# An antibody against a lipoyl-binding domain

The target is a lipoyl-binding domain-containing protein from Pseudomonadota, possibly a single domain of it. The site spans several strands and their adjoining loops, mixing hydrophobic and charged side chains.

Target sequence: MERLAWREPLADGTAALTKEELMDLEITVPDLGEESPEATFVGWLKSVGEPVRAGEAIAEVMTQKVNLEVASPADGVLHAQLVEPEQTVAPGAVIGTVRTP

Starting antibody Fv: VH: DVQLQESGPSLVKPSQTLSLTCSVTGDIKYFNELSWIRKFPGNRLEYMGFVIFGRYAVYNPSLKSRISITRDTSKNQYYLDLNSVTTEDTATYYCANTPLGYWGQGTLVTVSA VL: DIVLTQSPATLSVTPGNSVSLSCRASQSVSYYLHWYQQKSHESPRLLIKYISRRVSGIPSRFSGSGSGTDFTLSINSVETEDFGMYFCQQDYSGLTTFGGGTKLEIK

Here is the predicted structure of the unmutated complex.
């Protein structure tokens, strides 16, 4: 108890809590909307560890007709990148995760 | 690249608190979580817990009553405190950022009367 | 807790031959299964994340496969630098756990 308080000035904004459940939410390829059964993964717009907000574009995929942005499902941090550029992805495929508090 | 370095005592007596520091240097732009992992004699690895976003901690339930993982924002240092240690807590302790794949060198802590 | 069981505990191989290391989970871990290498007196080194994603800098002779509860790390044409301990790790739910390890040693 005293060692923790000595080591960390509370006014410094540093805190550790045991209360919160951490969630990893899947990032999925959206409905491509057309007869395209698959897309090519173009690349990540965010790095692992980078903060993201719900709805923010975090990756890009390409169909035969258009490029589509893949949005973050939540506020959090980009945690996993499961795919690389030029890989084929289908609607609903999990391409990564966002880690939320 | 990111470098992690554990520091602290190598010998702790039973019933005392084990306190370790992890110092983080290098390109820390997206370094937002820090884990503590230990390896027992016999090569068994145990995930102890981590802190994320500089404020939220998740602990192994088997350690939850004894463990605290915290961060000092001014020094970019992370701390492990493990209360009421016994000889069963003798292990090599690592700090790590597992999503980015960075691990410290590890520090052996022996708990002995 | 999700228990990861690695087999065999020890695997002896002559350099140049290929090997497969098994990791079985007590319940599904989906794709949240990772592989580490740990050589004597070194820290764990992440080889493969999310079943099959090689980490940058890891030689292509390492590959991962599997799904759900059954996972395999394959090393094609083992080199002398590959000997050491191999661990699987899951982070599917709350508590991260590690397998007991497979020791890869020279025959």
């Amino acid at each position: 108890m005293e060692r923790l308080a000595w080591r960390e000035p509370l006014a410094d904004g540093t805190a550790a809590l045991t209360k919160e459940e951490l969630m990893d939410l899947e990032i999925t390829v959206p409905d491509l909307g057309e007869e395209s059964p698959e897309a090519t993964f173009v690349g990540w717009l965010k790095s692992v560890g980078e903060p993201v907000r719900a709805g923010e574009a975090i990756a890009e995929v390409m169909t035969q007709k258009v490029n589509l942005e893949v949005a973050s499902p939540a506020d959090g941090v980009l945690h996993a990148q499961l795919v690389e550029p030029e890989q084929t992805v289908a609607p609903g495929a999990v391409i990564g995760t966002v880690r939320t508090p | 690249d990111v470098q992690l370095q554990e520091s602290g005592p190598s010998l702790v007596k039973p019933s005392q608190t084990l306190s370790l520091t992890c110092s983080v240097t290098g390109d820390i732009k997206y370094f937002n979580e820090l884990s503590w992992i230990r390896k027992f004699p016999g090569n068994r690895l145990e995930y102890m817990g981590f802190v994320i976003f500089g404020r939220y901690a998740v602990y192994n339930p088997s350690l939850k009553s004894r463990i605290s993982i915290t961060r000092d924002t001014s020094k970019n240092q992370y701390y492990l405190d493990l209360n009421s240690v016994t000889t069963e807590d003798t292990a090599t302790y690592y700090c790590a950022n597992t999503p980015l794949g960075y691990w410290g060198q590890g520090t052996l802590v022996t708990v002995s009367a | 807790d999700i228990v990861l069981t690695q087999s065999p505990a020890t695997l002896s191989v002559t350099p140049g031959n290929s090997v497969s290391l098994s990791c079985r989970a007590s319940q599904s871990v989906s794709y949240y299964l990772h592989w580490y290498q740990q050589k004597s007196h070194e820290s764990p080194r992440l080889l493969i994340k999310y079943i099959s994603r090689r980490v940058s800098g890891i030689p292509s002779r390492f590959s991962g496969s599997g799904s759900g509860t059954d996972f395999t790390l394959s090393i094609n044409s083992v080199e002398t630098e590959d000997f050491g301990m191999y661990f699987c790790q899951q982070d599917y739910s709350g508590l991260t756990t590690f397998g007991g390890g497979t020791k890869l040693e020279i025959k």

H: and L: mark the antibody's heavy and light chains, each numbered sequentially, and residues without a prefix belong to the target. Every structure and binding effect here is computed, with none measured. Each design is built on and compared with the reference, the best so far, which changes only when a design beats it.

## CDR-H2 and the light-chain loops

What does H:F53→N do, given that this CDR-H2 phenylalanine rests against V77 and P101?

Result: The design scores below the reference, and its position on the target is uncertain. A small polar amide is probably a poor substitute for a ring on this hydrophobic patch.

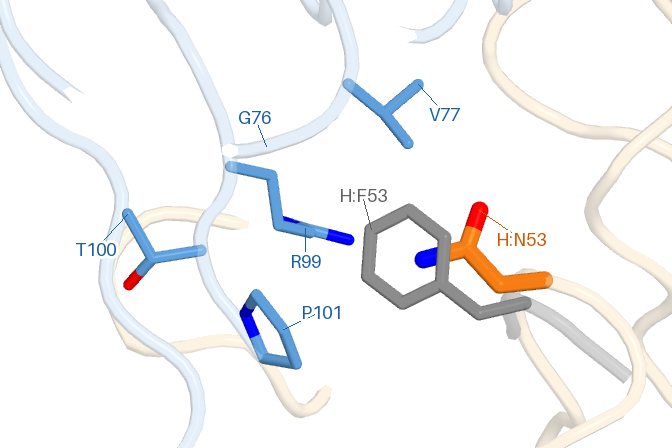
H:F53→N near V77 and P101, with the old side chain gray, the new one orange and target residues blue. In every panel, a dashed line is a polar contact in that particular model; the text goes by what most predictions agree on, which may be fewer bonds.

In CDR-L2, L:R53 forms a salt bridge with E84, hydrogen-bonds to the L82 backbone and contacts V83. How does L:R53→T compare?

Result: The score is about level. Threonine only grazes L82 and E84, while H:I52 picks up L22. The arginine's polar contacts may be worth little because water competes for them.

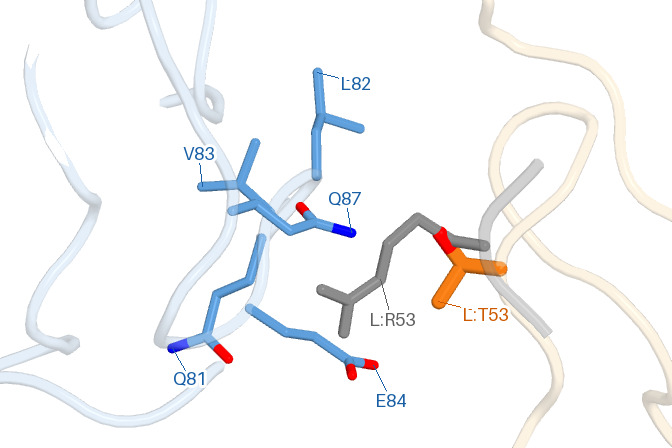
L:R53→T beside L82, V83 and E84.

H:Y59 in CDR-H2 has no lasting target contact, and L:D91 in CDR-L3 just brushes D24, H79 and R99. What follows from H:Y59→F/L:D91→T?

Result: This is expected to be a much weaker binder, with no reliable placement. Aspartate's charge may matter near H79 and R99, but such faint contacts leave the cause unclear.

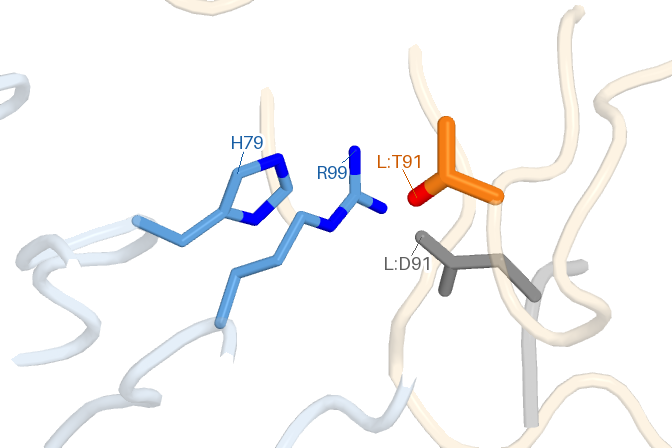
L:D91→T near H79 and R99.

## CDR-H3 and the first loops of both chains

H:P99 in CDR-H3 lies against H79, whereas L:S30 in CDR-L1 and L:G94 in CDR-L3 make no steady contact. What about H:P99→N/L:S30→R/L:G94→S?

Result: The mutations are expected to enhance affinity, and this becomes the reference. H:N99 hydrogen-bonds to both the backbone and side chain of H79, L:R30 forms a salt bridge with E26, and L:S94 skims E20 and E21. The antibody shifts, gaining contacts with P51, L22 and K19 while loosening others at T97 and L82. The new polar partnerships plausibly explain the gain, though no mutation can claim it alone.

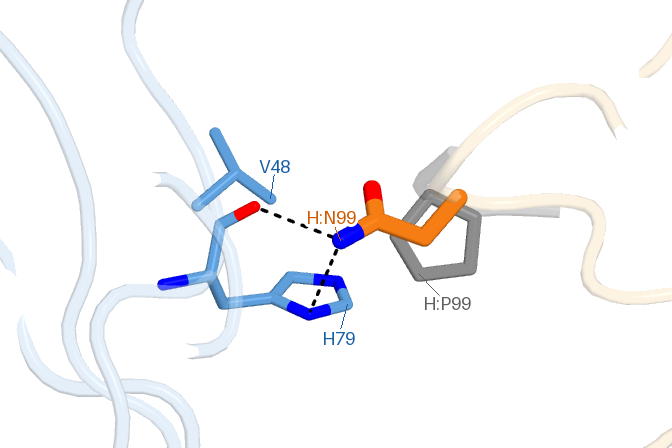
H:P99→N beside V48 and H79.

With H:N99 bonded to H79 and L:Y32 in CDR-L1 only brushing T97, how does H:N99→W/L:Y32→V fare?

Result: It scores below the reference. In a shifted complex, tryptophan covers V77, H79 and R99 without the hydrogen bonds, and valine has no steady partner. Polar pairing at H79 may be worth more than bulk, although both mutations could contribute.

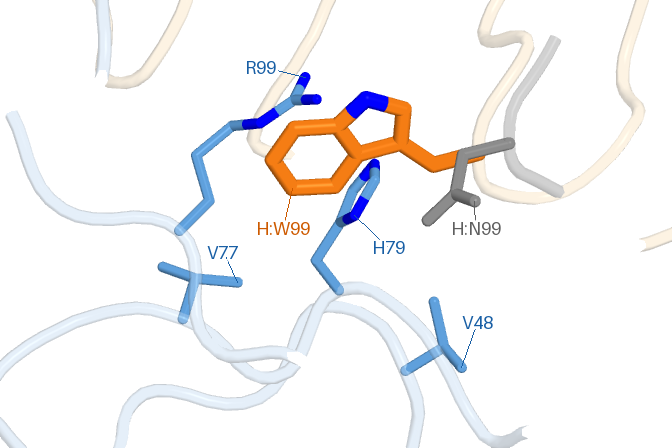
H:N99→W among V48, V77, H79 and R99.

H:Y30 in CDR-H1 lies along S47, G49, E50 and P51, hydrogen-bonding to E50. L:R30 pairs with E26, and L:R53 with E84 and the Q81 backbone. What happens with H:Y30→N/L:R30→S/L:R53→T?

Result: The combination is expected to hurt. Asparagine keeps only G49 and E50, and neither glutamate retains its arginine. As the antibody moves, the H:D81 salt bridge to R7 and the L:Y31 hydrogen bond to E26 also disappear. Since L:R53→T alone changed little, the losses at E26 are a reasonable suspect.

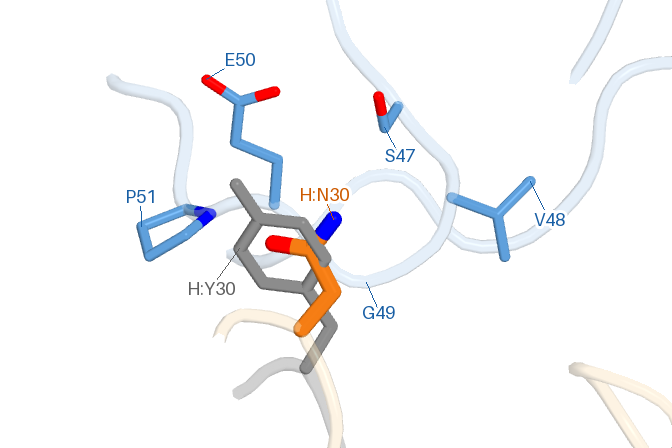
H:Y30→N beside the loop from S47 to P51.

## CDR-H2 and its neighbouring loops

H:I52 in CDR-H2 contacts L22 and R99. Does moving its branch point, through H:I52→L, matter?

Result: The design is expected to be a stronger binder and takes over as the reference. Leucine reaches L22, V77 and P101. In the adjusted complex, H:F50 meets R99, H:F53 trades P101 for P51, and H:V58 meets K19. With hydrophobicity nearly unchanged, a better-fitting shape is the likely reason.

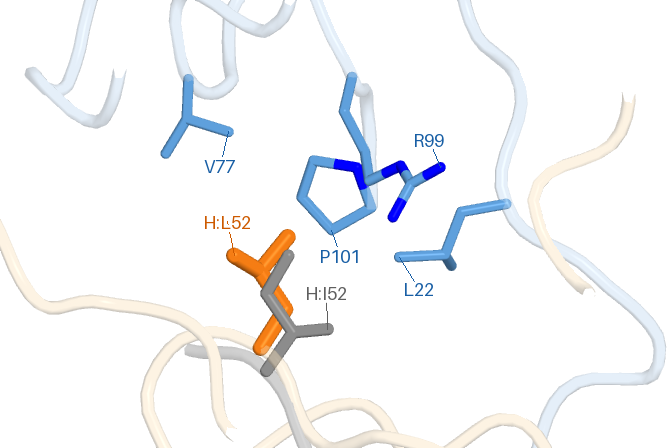
H:I52→L among L22, V77, R99 and P101.

Further along CDR-H2, H:R55 makes a backbone-to-backbone hydrogen bond with L17. What is the effect of H:R55→I?

Result: Predicted affinity is essentially unchanged. The bond survives, as one might expect of a contact that does not use the side chain.

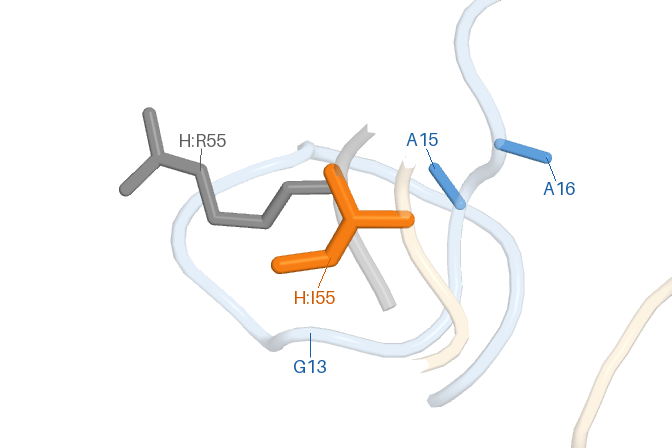
H:R55→I near G13, A15 and A16.

H:Y30 now lies on S47, G49 and E50, L:Y32 touches T97, and L:S94 contacts L22 and hydrogen-bonds to its backbone. Where does H:Y30→H/L:Y32→F/L:S94→E land?

Result: It scores far below the reference, and no dependable binding arrangement emerges. Glutamate would bring negative charge close to E20, E21 and D24, so repulsion is plausible, but the other mutations cannot be cleared.

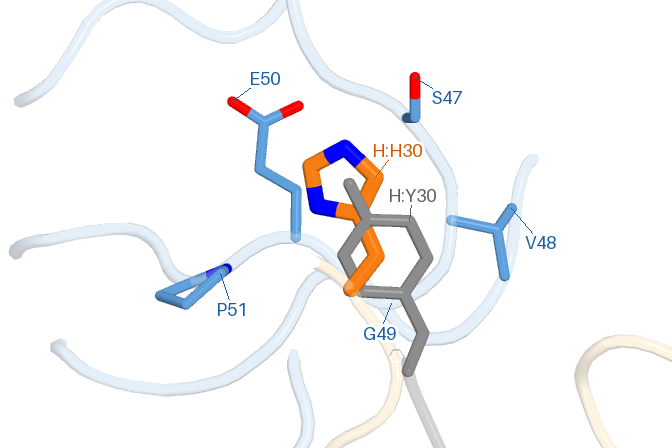
H:Y30→H beside S47, G49 and E50.

H:Y56 in CDR-H2 touches L17, L22 and P101, L:Y31 in CDR-L1 touches L82, and L:Y50 in CDR-L2 touches A80 and L82. What comes of H:Y56→L/L:Y31→W/L:Y50→W?

Result: These mutations are expected to reduce affinity sharply. Leucine retains only P101, while L:W31 adds E26 and V94 and L:W50 adds Q81. The antibody shifts, parting H:F50 from R99 and H:F53 from P51. The larger rings may disturb the fit, or the smaller leucine may leave a gap.

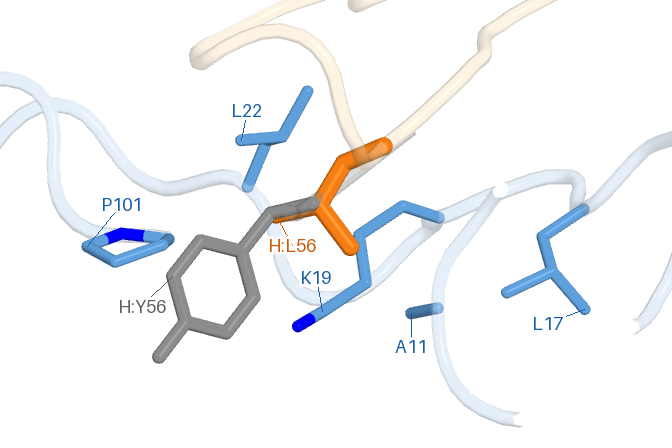
H:Y56→L near L17, K19, L22 and P101.

L:S94 sits against L22, bonded to its backbone. What does the extra methyl group of L:S94→T do?

Result: It is expected to hurt. Threonine keeps the same contacts, but the antibody moves: H:Y56 loses L17 and H:V58 loses K19, despite new contacts with T14 and L82. The added bulk seems to nudge CDR-H2 out of place.

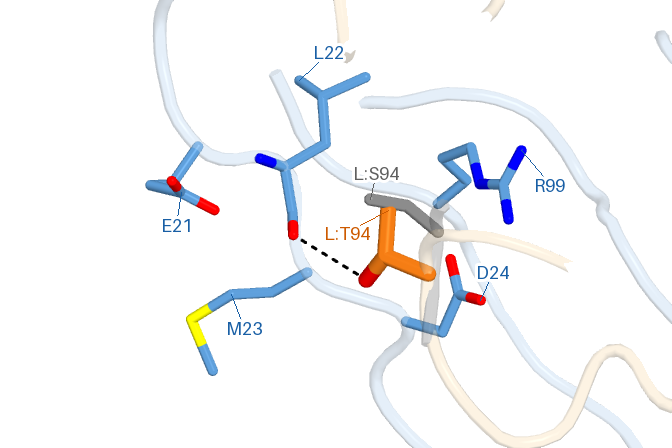
L:S94→T beside E21, L22 and D24.

H:Y56 spans L17, L22 and P101, L:Y50 covers A80 and L82, and L:D91 lightly touches D24 and H79. How does H:Y56→Q/L:Y50→W/L:D91→T perform?

Result: A much weaker binder is expected, and its placement is unresolved. Each position has already featured in a large drop, always alongside other mutations, so the blame cannot be divided.

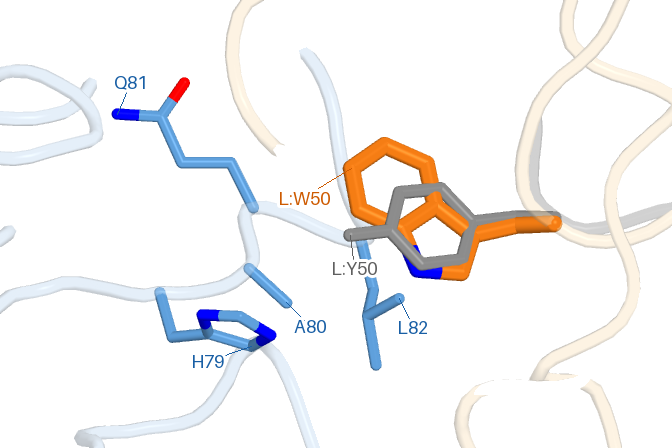
L:Y50→W near H79, A80, Q81 and L82, with the variant laid onto the reference's pose.

## CDR-H1 and the surrounding interface

H:Y30 rests on S47, G49 and E50. What happens when H:Y30→F removes its hydroxyl?

Result: The design scores about the same as the reference. Phenylalanine touches the same residues, suggesting that the hydroxyl adds little here.

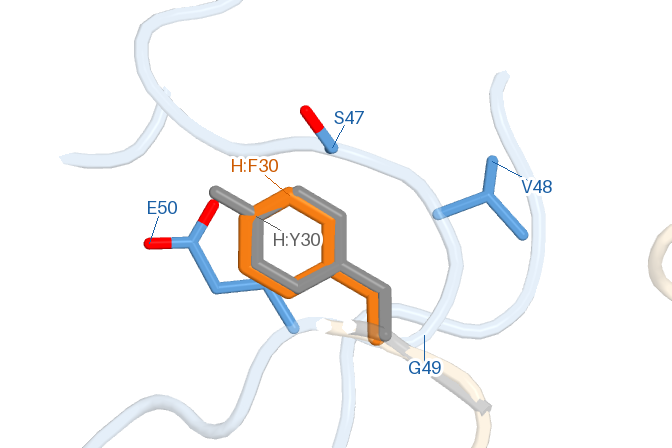
H:Y30→F beside S47, G49 and E50.

And what if H:Y30→N/L:Y32→A removes both that ring and the one touching T97?

Result: The design scores above the reference and replaces it. Asparagine keeps G49 and E50, and alanine has no steady contact. Nothing in the contacts explains the gain, and neither mutation is tested alone. H:Y30→N appeared earlier in a lower-scoring design, so its company evidently matters.

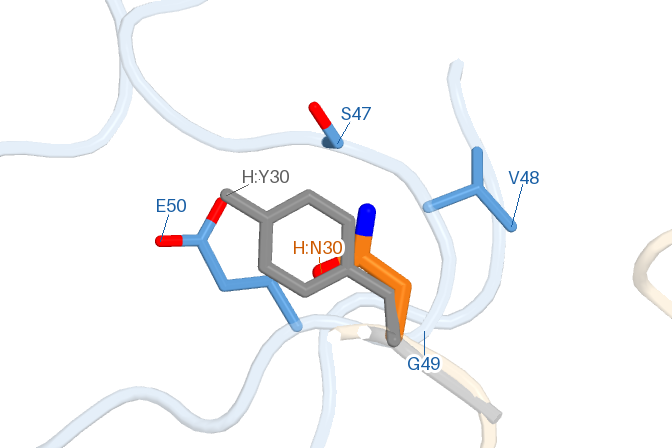
H:Y30→N near S47, V48, G49 and E50.

H:F50 in CDR-H2 contacts L22 and R99, H:L100 in CDR-H3 contacts V48, and L:S94 bonds to the L22 backbone. What does H:F50→W/H:L100→Y/L:S94→D bring?

Result: It is expected to reduce affinity greatly. Tryptophan keeps the same partners and tyrosine adds a hydrogen bond to the V48 backbone, but aspartate sits near the like-charged E21. The antibody shifts, and CDR-H2 loses its backbone bonds to L17 and K19. Repulsion would fit the earlier design carrying L:S94→E, though the larger rings may share responsibility.

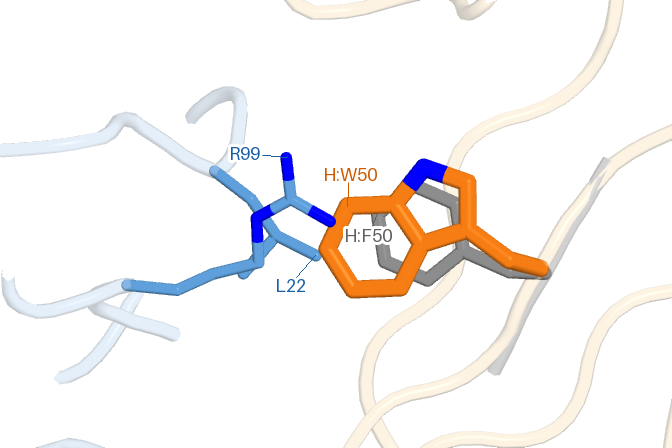
H:F50→W near L22 and R99, with the old antibody laid onto the new pose.

## What the target favors

The best design combines H:Y30→N/H:I52→L/H:P99→N/L:S30→R/L:Y32→A/L:G94→S. It scores far above the starting antibody, and its interface is predicted with confidence.

Final antibody Fv: VH: DVQLQESGPSLVKPSQTLSLTCSVTGDIKNFNELSWIRKFPGNRLEYMGFVLFGRYAVYNPSLKSRISITRDTSKNQYYLDLNSVTTEDTATYYCANTNLGYWGQGTLVTVSA VL: DIVLTQSPATLSVTPGNSVSLSCRASQSVRYALHWYQQKSHESPRLLIKYISRRVSGIPSRFSGSGSGTDFTLSINSVETEDFGMYFCQQDYSSLTTFGGGTKLEIK

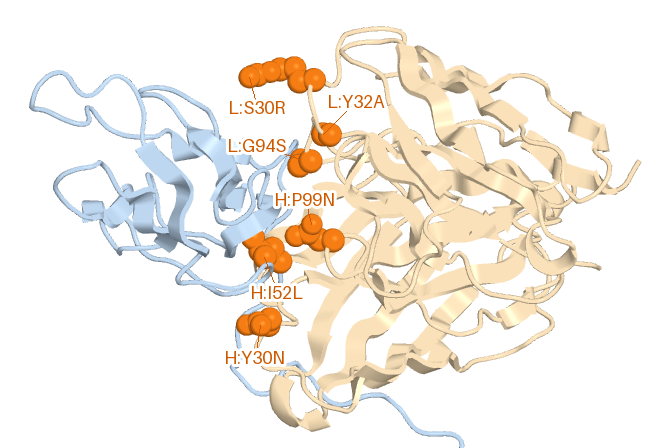
The final complex, with the target pale blue, the antibody pale orange and side chains that differ from the start as orange spheres.

The predictions favor a hydrophobic CDR-H2, with leucine at position 52 against L22, V77 and P101, and phenylalanine at 53 beside it. The rings of H:F50 and H:Y56 and the loop's backbone bonds to L17 and K19 also appear worth keeping, as do L:Y31 and L:Y50 over L82.

Around these, the favored side chains are polar partners: H:N99 and L:D91 for H79, L:R30 for E26, and a small, neutral L:S94 for the L22 backbone. Apart from serine's edge over threonine, that evidence comes from combined mutations. H:E33 and H:D81 form salt bridges with R99 and R7 but remain untested.

The side chains of H:R55 and L:R53 seem replaceable, and H:Y30 and L:Y32 can give up their rings together. The predictions discourage a small polar replacement for H:F53, extra bulk or negative charge at L:S94, and tryptophans added merely to cover more surface, since every design that introduces one scores lower.